# A minibinder for the strand edge of RsmD

How does a small protein grip a surface where exposed backbone, greasy side chains and charges all lie side by side? That is the problem at this site on RsmD, the bacterial 16S rRNA (guanine(966)-N(2))-methyltransferase. The edge of a β-strand offers hydrogen bonds, while around it and along a neighboring helix, nonpolar groups mingle with lysine, arginine and glutamate, whose charges are costly to take out of water.

The target sequence: MRIIAGKFKGRTVKFPKSNLVRPTTDKTKESLFNYLVHSIDFDGIKVCDVYAGSGSLGLEALSRGAGEVHFVEKDFHVSKMLEENINSLNAKDDCKIFRMEAVKFSKISEHDSYDLILADPPFFKFDIHDAVKNLLERNYLNDDGILIIERSIQTKKEDEAAFGIEAFKKIGDSLIYQFEKSPREN

The starting binder, 67 residues long: MPDYDGLSREELRRALGEIYNRNVKHYYIDPDDDAPLEDLAEMVEEKVESDEARRAARAARRVARRR

Folding the sequences together gives this model.
């Protein structure tokens, strides 16, 4: 896995060897972040990578200027590898790992809020539907914050039904869903 | 001083997680964590230098070896 742009451009980080999870391709990540840089100024923002894995998305955001990145990863061995990746970039002070399930994370009483939330769960995991609902309802997004979910086109029907929106964008075999915080009430 | 040698697997797992969370700023372990007890003991020993941590980890390894 390679960091595409920013202060860590060209750095390679460890990646889980798993037949159960297809990695996001470098091309898919590049297309997603090319879109995001037109919508978000990364400088100093707070980011959450909710299905972190190796940290591919969250570490890319950090490389492009995010001030702080939180990673949610349930698996002990994957989270240990994620910590190794963070340390290899000398980025420990800008990162925090929550070793817990995404749905449980989305229900914390005294939680942080984020300018960007990224979620790229394995395509066979549908707990993302509950997690997204909780993140939106429990104010995990700052004002003008966005939540980006990458899903497989294979799960389009189930995802659109659960999210209540159509995919915003298609990148190869991936569908991108985007939620924004509701405008402030006057 | 806590007597870790009398704790169950679940009690030791929670104790190790709490010790870790009190001492390691940039990593949070869910109280309901399901990691193997010996892995938690190793994490605590690696990052936390205290008599409490050593005693909890030692007790955890003894329990982890039982059938």
């Amino acid at each position: 896995m390679r960091i595409i742009a920013g202060k860590f451009k060209g750095r390679t980080v460890k990646f889980p060897k798993s037949n159960l999870v297809r990695p996001t391709t470098d091309k898919t990540k590049e297309s997603l972040f090319n879109y995001l840089v037109h919508s978000i100024d990364f400088d100093g923002i707070k980011v959450c990578d909710v299905y972190a894995g190796s940290g591919s998305l969250g570490l890319e955001a950090l490389s492009r200027g995010a001030g702080e990145v939180h990673f949610v990863e349930k698996d002990f061995h994957v989270s240990k590898m994620l910590e190794e990746n963070i340390n290899s970039l000398n980025a420990k002070d800008d990162c925090k790992i929550f070793r817990m399930e995404a749905v449980k994370f989305s229900k914390i009483s005294e939680h942080d809020s984020y300018d960007l939330i990224l979620a790229d769960p394995p395509f066979f995991k549908f707990d993302i539907h509950d997690a997204v609902k909780n993140l939106l309802e429990r104010n995990y997004l700052n004002d003008d914050g966005i939540l980006i979910i990458e899903r497989s086109i294979q799960t389009k029907k189930e995802d659109e039904a659960a999210f209540g929106i159509e995919a915003f964008k298609k990148i190869g075999d991936s569908l991108i869903y985007q939620f924004e915080k509701s405008p402030r009430e006057n | 001083m806590p007597d870790y040698d009398g704790l169950s697997r679940e009690e030791l797992r929670r104790a190790l997680g709490e010790i870790y969370n009190r001492n390691v700023k940039h990593y949070y372990i869910d109280p309901d964590d399901d990691a193997p007890l010996e892995d938690l003991a190793e994490m605590v020993e690696e990052k936390v230098e205290s008599d409490e941590a050593r005693r909890a980890a030692r007790a955890a390894r003894r329990v982890a070896r039982r059938r």

All structures and effects on binding described here come from a prediction model, with no laboratory measurement behind them. Each variant is built on the baseline, the best design so far, and compared with it.

At the start, a short binder strand containing Tyr27 and Tyr28 pairs with the target strand around Ile97 and Arg99. The following binder loop and helix reach the target's Lys104, Phe76 and Glu83.

## The loop from Lys104 to Phe76

The binder mutation Ala35→Ile is predicted to impair binding. Alanine rests against the target's Phe76, and isoleucine keeps that contact while also reaching Arg99. The added contact brings no net benefit, perhaps because a bulky, β-branched residue sits awkwardly in this loop.

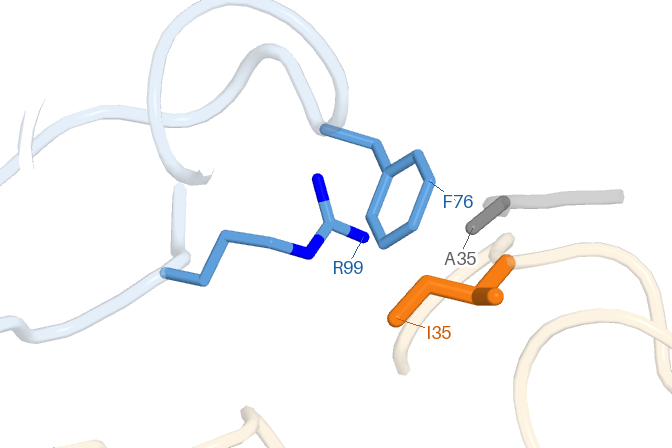
Ala35→Ile beside target Phe76 and Arg99, with the old side chain gray, the new one orange and the target's residues blue. Only one of the repeated predictions is pictured each time, with dashes for its possible hydrogen bonds; the text counts only contacts that most of the models share.

With Asp30→Glu, predicted affinity is lower. Both acids hydrogen-bond through their backbone to target Arg99, touch Met100 and form a salt bridge with Lys104, but only aspartate also packs against that lysine. The shorter side chain probably holds the charge at a more comfortable distance.

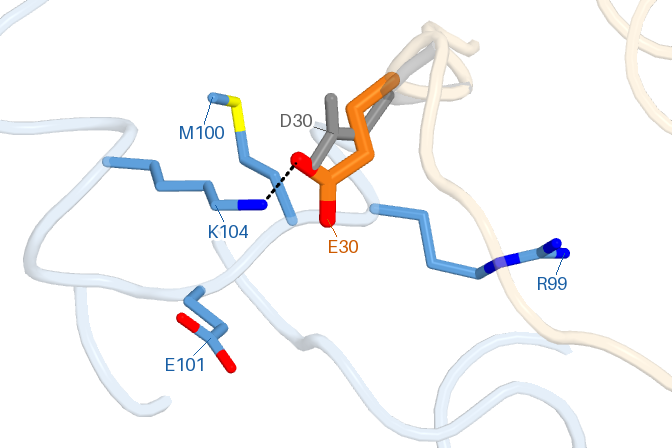
Asp30→Glu with target Arg99, Met100, Glu101 and Lys104.

## The paired strand and its surroundings

Tyr28→Ile comes out far behind in the prediction. The tyrosine bonds through its backbone to target Ile97 and Arg99 and lies against Phe98 and Met100, whereas the isoleucine variant cannot be placed reliably. Isoleucine generally suits strands, so the likelier problem is the loss of the broad aromatic face.

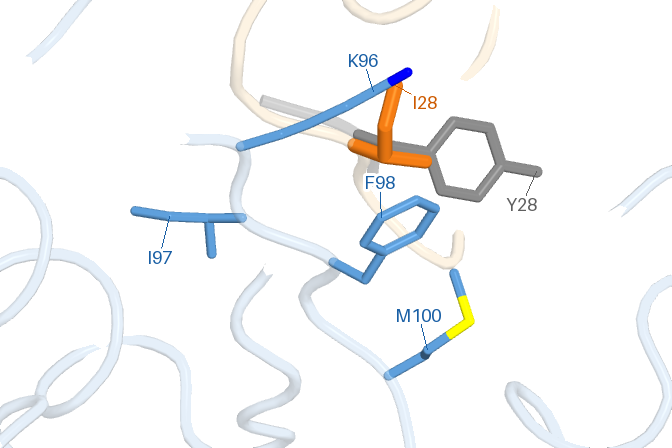
Tyr28→Ile opposite target Lys96, Ile97, Phe98 and Met100.

Together, His26→Glu and Asp30→Leu are strongly disfavored by the calculation. These positions flank the binder strand. His26 touches target Lys92 and Asp93 and bonds to the backbone of Cys95 and Ile97, while Asp30 pairs with Lys104. The variant has no dependable bound structure. An acid near Asp93 or the missing salt bridge could be responsible, and this pair does not separate them.

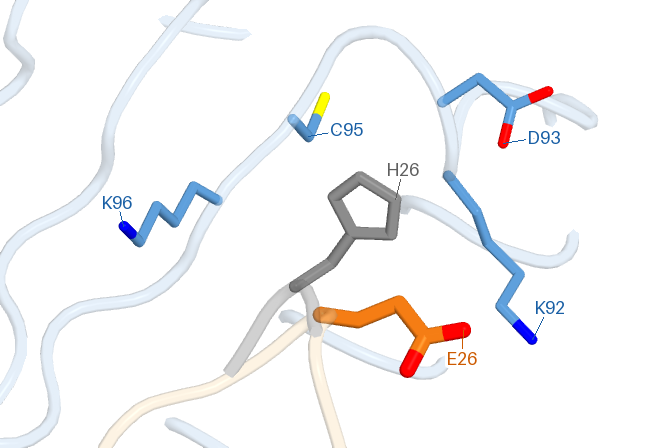
His26→Glu near target Lys92, Asp93, Cys95 and Lys96.

Glu46→Asp, in the binder's second helix, leaves predicted affinity essentially unchanged. Neither acid makes a lasting contact with the target, so there is little to gain or lose. The mutation is not kept.

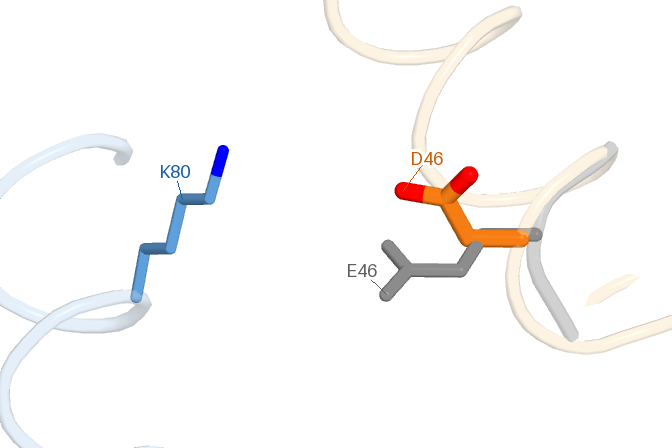
Glu46→Asp shown with target Lys80.

Back on the strand, Tyr27→His is inferior by the score. Histidine still lies against target Glu83 and Ile97, but loses tyrosine's hydrogen bonds to Ser79 and Arg99, along with the packing on that arginine. The smaller ring seems unable to reach these polar partners.

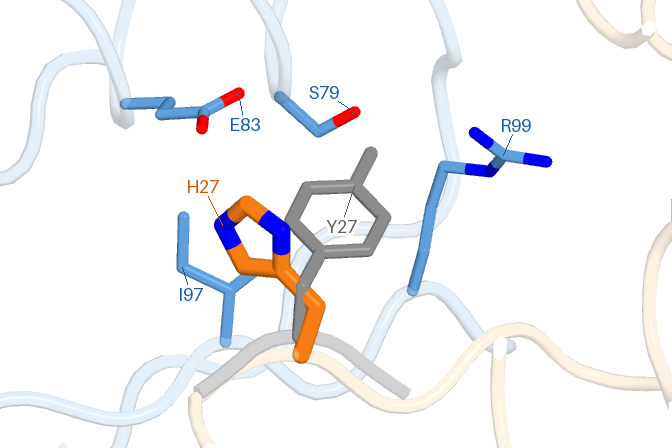
Tyr27→His among target Ser79, Glu83, Ile97 and Arg99.

Combining Tyr20→Leu with Ile29→Phe lowers predicted affinity. Position 20, in the binder's first helix, gives up a glancing contact with target Glu83, and position 29 only grazes Arg99 with either side chain. The clearer changes occur elsewhere. Binder His26 trades its bond to the Cys95 backbone for contact with Glu83, while binder Tyr27 shifts its bond from the side chain of Ser79 to its backbone and stops packing against Arg99. One or both mutations may alter how the strand is seated.

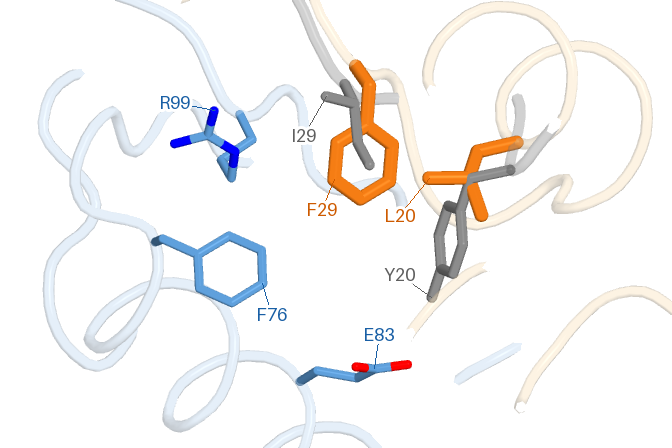
Ile29→Phe and Tyr20→Leu with target Phe76, Glu83 and Arg99.

A variant carrying His26→Trp and Pro36→Thr comes out about level in the prediction. Tryptophan keeps the backbone bond to target Ile97 and the contact with Lys92, and adds packing against Glu83 and Ile97. It loses the Asp93 contact and the Cys95 hydrogen bond, so gains and losses may cancel. Position 36 has no persistent target contact before or after, and neither mutation is retained.

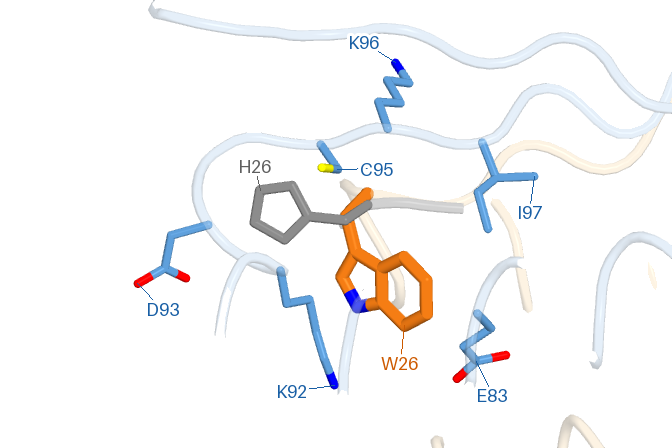
His26→Trp with target Glu83, Lys92, Asp93, Cys95, Lys96 and Ile97.

Ile29→Lys is predicted to impair binding severely. The isoleucine merely brushes target Arg99, yet with lysine no convincing complex emerges. So light a contact does not explain the loss, although a positive charge beside the arginine, or a disturbance of the binder's own fold, might.

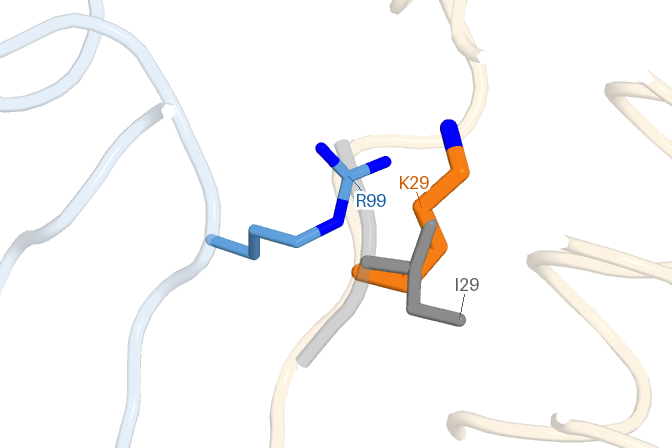
Ile29→Lys next to target Arg99.

## The loops on either side of the strand

The calculation is largely indifferent to Asp33→Ser. A salt bridge to target Arg99 becomes a hydrogen bond, and binder Pro36 comes to rest on Phe76. The negative charge appears dispensable here, as it often is in salt bridges that compete with water. The baseline keeps its aspartate.

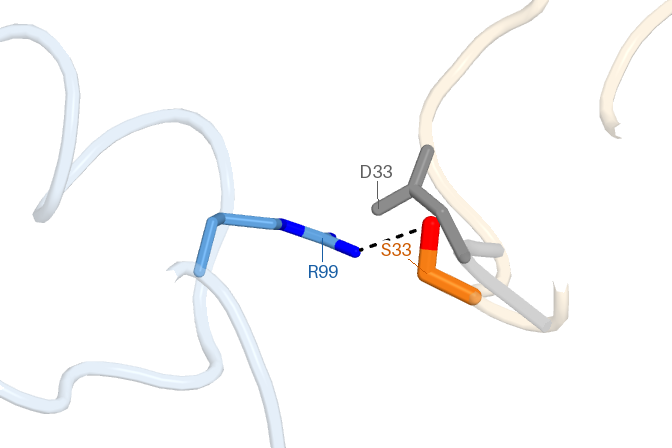
Asp33→Ser beside target Arg99.

Pairing His26→Trp with Ala35→Val gives a variant that is inferior by the score. Its placement is too uncertain to say what becomes of the contacts near target Lys92 and Phe76. Since tryptophan was tolerated earlier and isoleucine at 35 was disfavored, suspicion falls on the β-branched valine, though it is not tested alone.

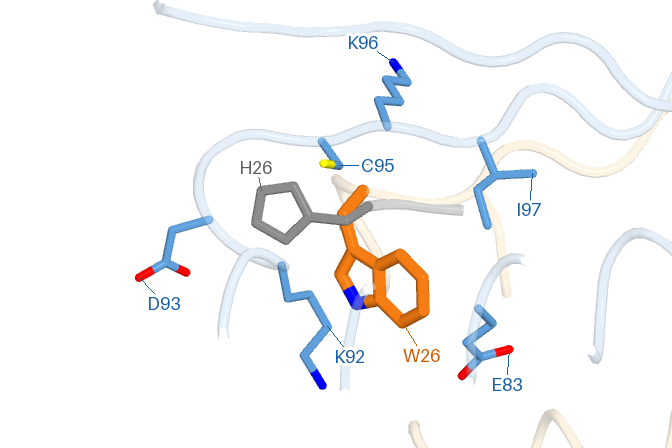
His26→Trp in the region of target Glu83, Lys92, Cys95 and Ile97.

Asp33→Leu is predicted to improve binding. In place of the salt bridge to target Arg99, leucine packs against Lys74, Arg99 and Met100. Binder Asp34 also gains a backbone hydrogen bond to Arg99, and Pro36 meets Phe76. Lysine and arginine carry their charges on long hydrocarbon stems, and together with methionine these plausibly make a good nonpolar seat. This variant replaces the starting design as the baseline.

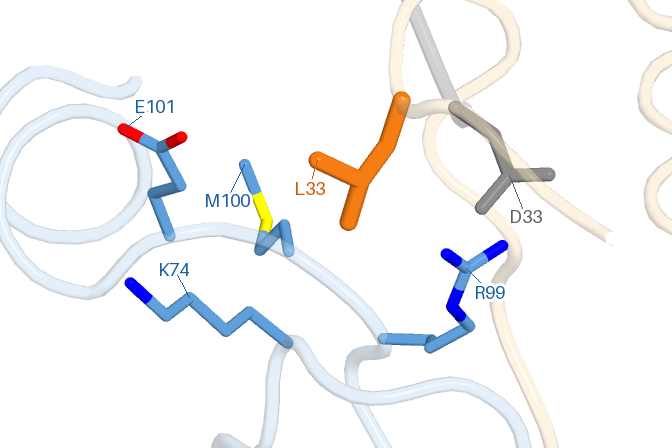
Asp33→Leu among target Lys74, Arg99, Met100 and Glu101.

On this baseline, Asp30→Leu makes predicted affinity far lower. Leucine cannot reproduce the salt bridge to target Lys104, and the model finds no trustworthy binding arrangement. The same substitution thus has opposite effects at positions 30 and 33. It may also be enough to explain the earlier result alongside His26→Glu, though that does not clear the glutamate.

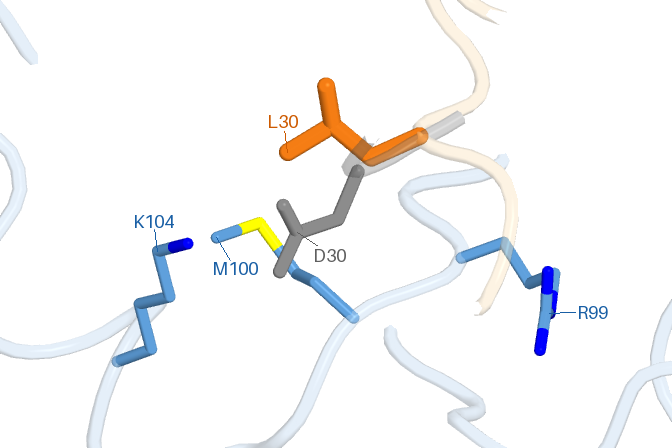
Asp30→Leu, laid onto the earlier design's pose, with target Arg99, Met100 and Lys104.

Leu33→Asp with Pro36→Asp comes out behind in the prediction. Position 33 exchanges its packing for the original salt bridge to target Arg99, binder Asp34 loses its backbone bond, and position 36 leaves Phe76. Undoing the leucine could account for the decline, so the separate cost of replacing proline is unknown. Leu33 and Pro36 stay.

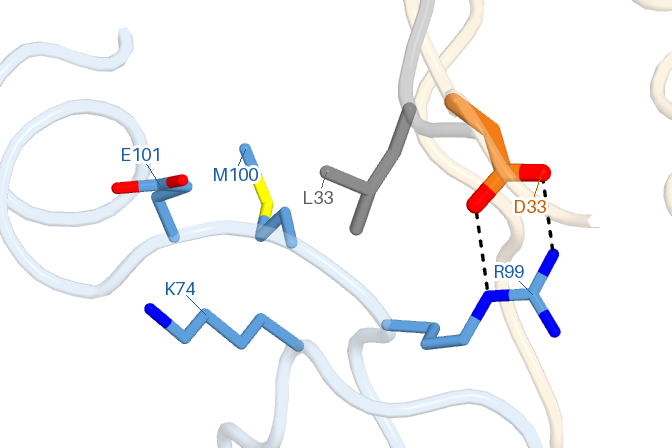
Leu33→Asp with target Lys74, Arg99, Met100 and Glu101.

## Between the target's helix and strand

The adjacent mutations His26→Trp and Tyr27→Gln are favored by the calculation, and both are carried forward. Tryptophan gives up the hydrogen bond to target Cys95, keeps the backbone bond to Ile97, and spreads across Glu83, Ile86, Lys92, Cys95 and Ile97. Glutamine drops tyrosine's contact with Ser79, but hydrogen-bonds to Glu83 and Arg99 and still touches Ile97. Elsewhere, binder Ile29 and Met43 close in on Arg99, while Leu33 loses Met100 and Asp34 loses its backbone bond.

A slimmer, flexible neighbor may let the indole settle more fully than it does beside tyrosine, and glutamine supplies hydrogen bonds that histidine at 27 lacks. Neither mutation is tested alone, so the credit belongs to the pair.

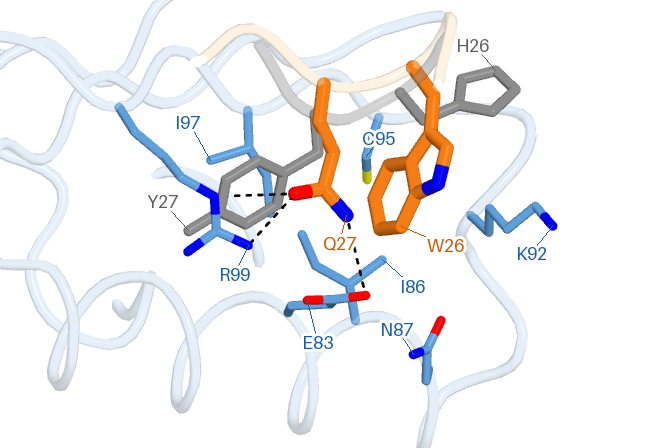
His26→Trp and Tyr27→Gln with target Glu83, Ile86, Asn87, Lys92, Cys95, Ile97 and Arg99.

## The interface as a whole

The best design carries His26→Trp, Tyr27→Gln and Asp33→Leu. It is far superior to the start by the score, and its interface is predicted with confidence.

Its sequence: MPDYDGLSREELRRALGEIYNRNVKWQYIDPDLDAPLEDLAEMVEEKVESDEARRAARAARRVARRR

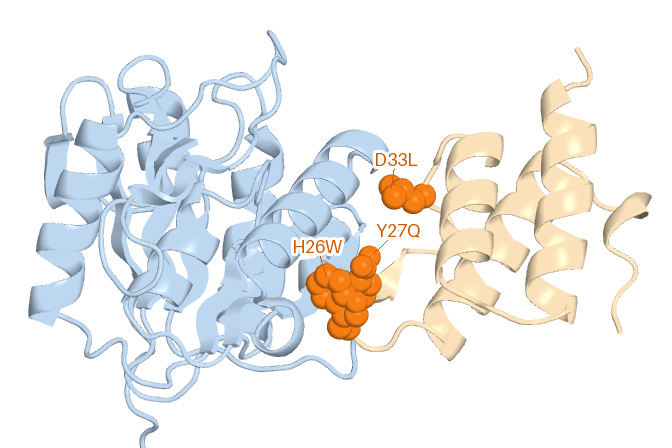
The whole final complex, with the target pale blue, the binder pale orange and the side chains that differ from the start as orange spheres.

The predictions favor a binder whose backbone at positions 26, 28 and 30 pairs with target Ile97 and Arg99. Along that stretch they prefer an aromatic ring at 28, over Phe98 and Met100, and a short acid at 30, which shares Lys104 with binder Asp32. They also favor a large aromatic at 26 when it comes with a flexible hydrogen-bonding residue at 27.

In the binder loop, the preferences are a nonpolar side chain at 33, against the stems of target Lys74 and Arg99, and a small one at 35. Binder Ala35, Pro36, Asp39, Leu40 and Met43 gather around target Phe76, and binder Lys47 pairs with Glu83, although most of these positions are not varied. The calculations argue most strongly against losing the ring at 28, putting a positive charge at 29 or removing the acid at 30. They also discourage a longer acid at 30, histidine at 27 and branched bulk at 35.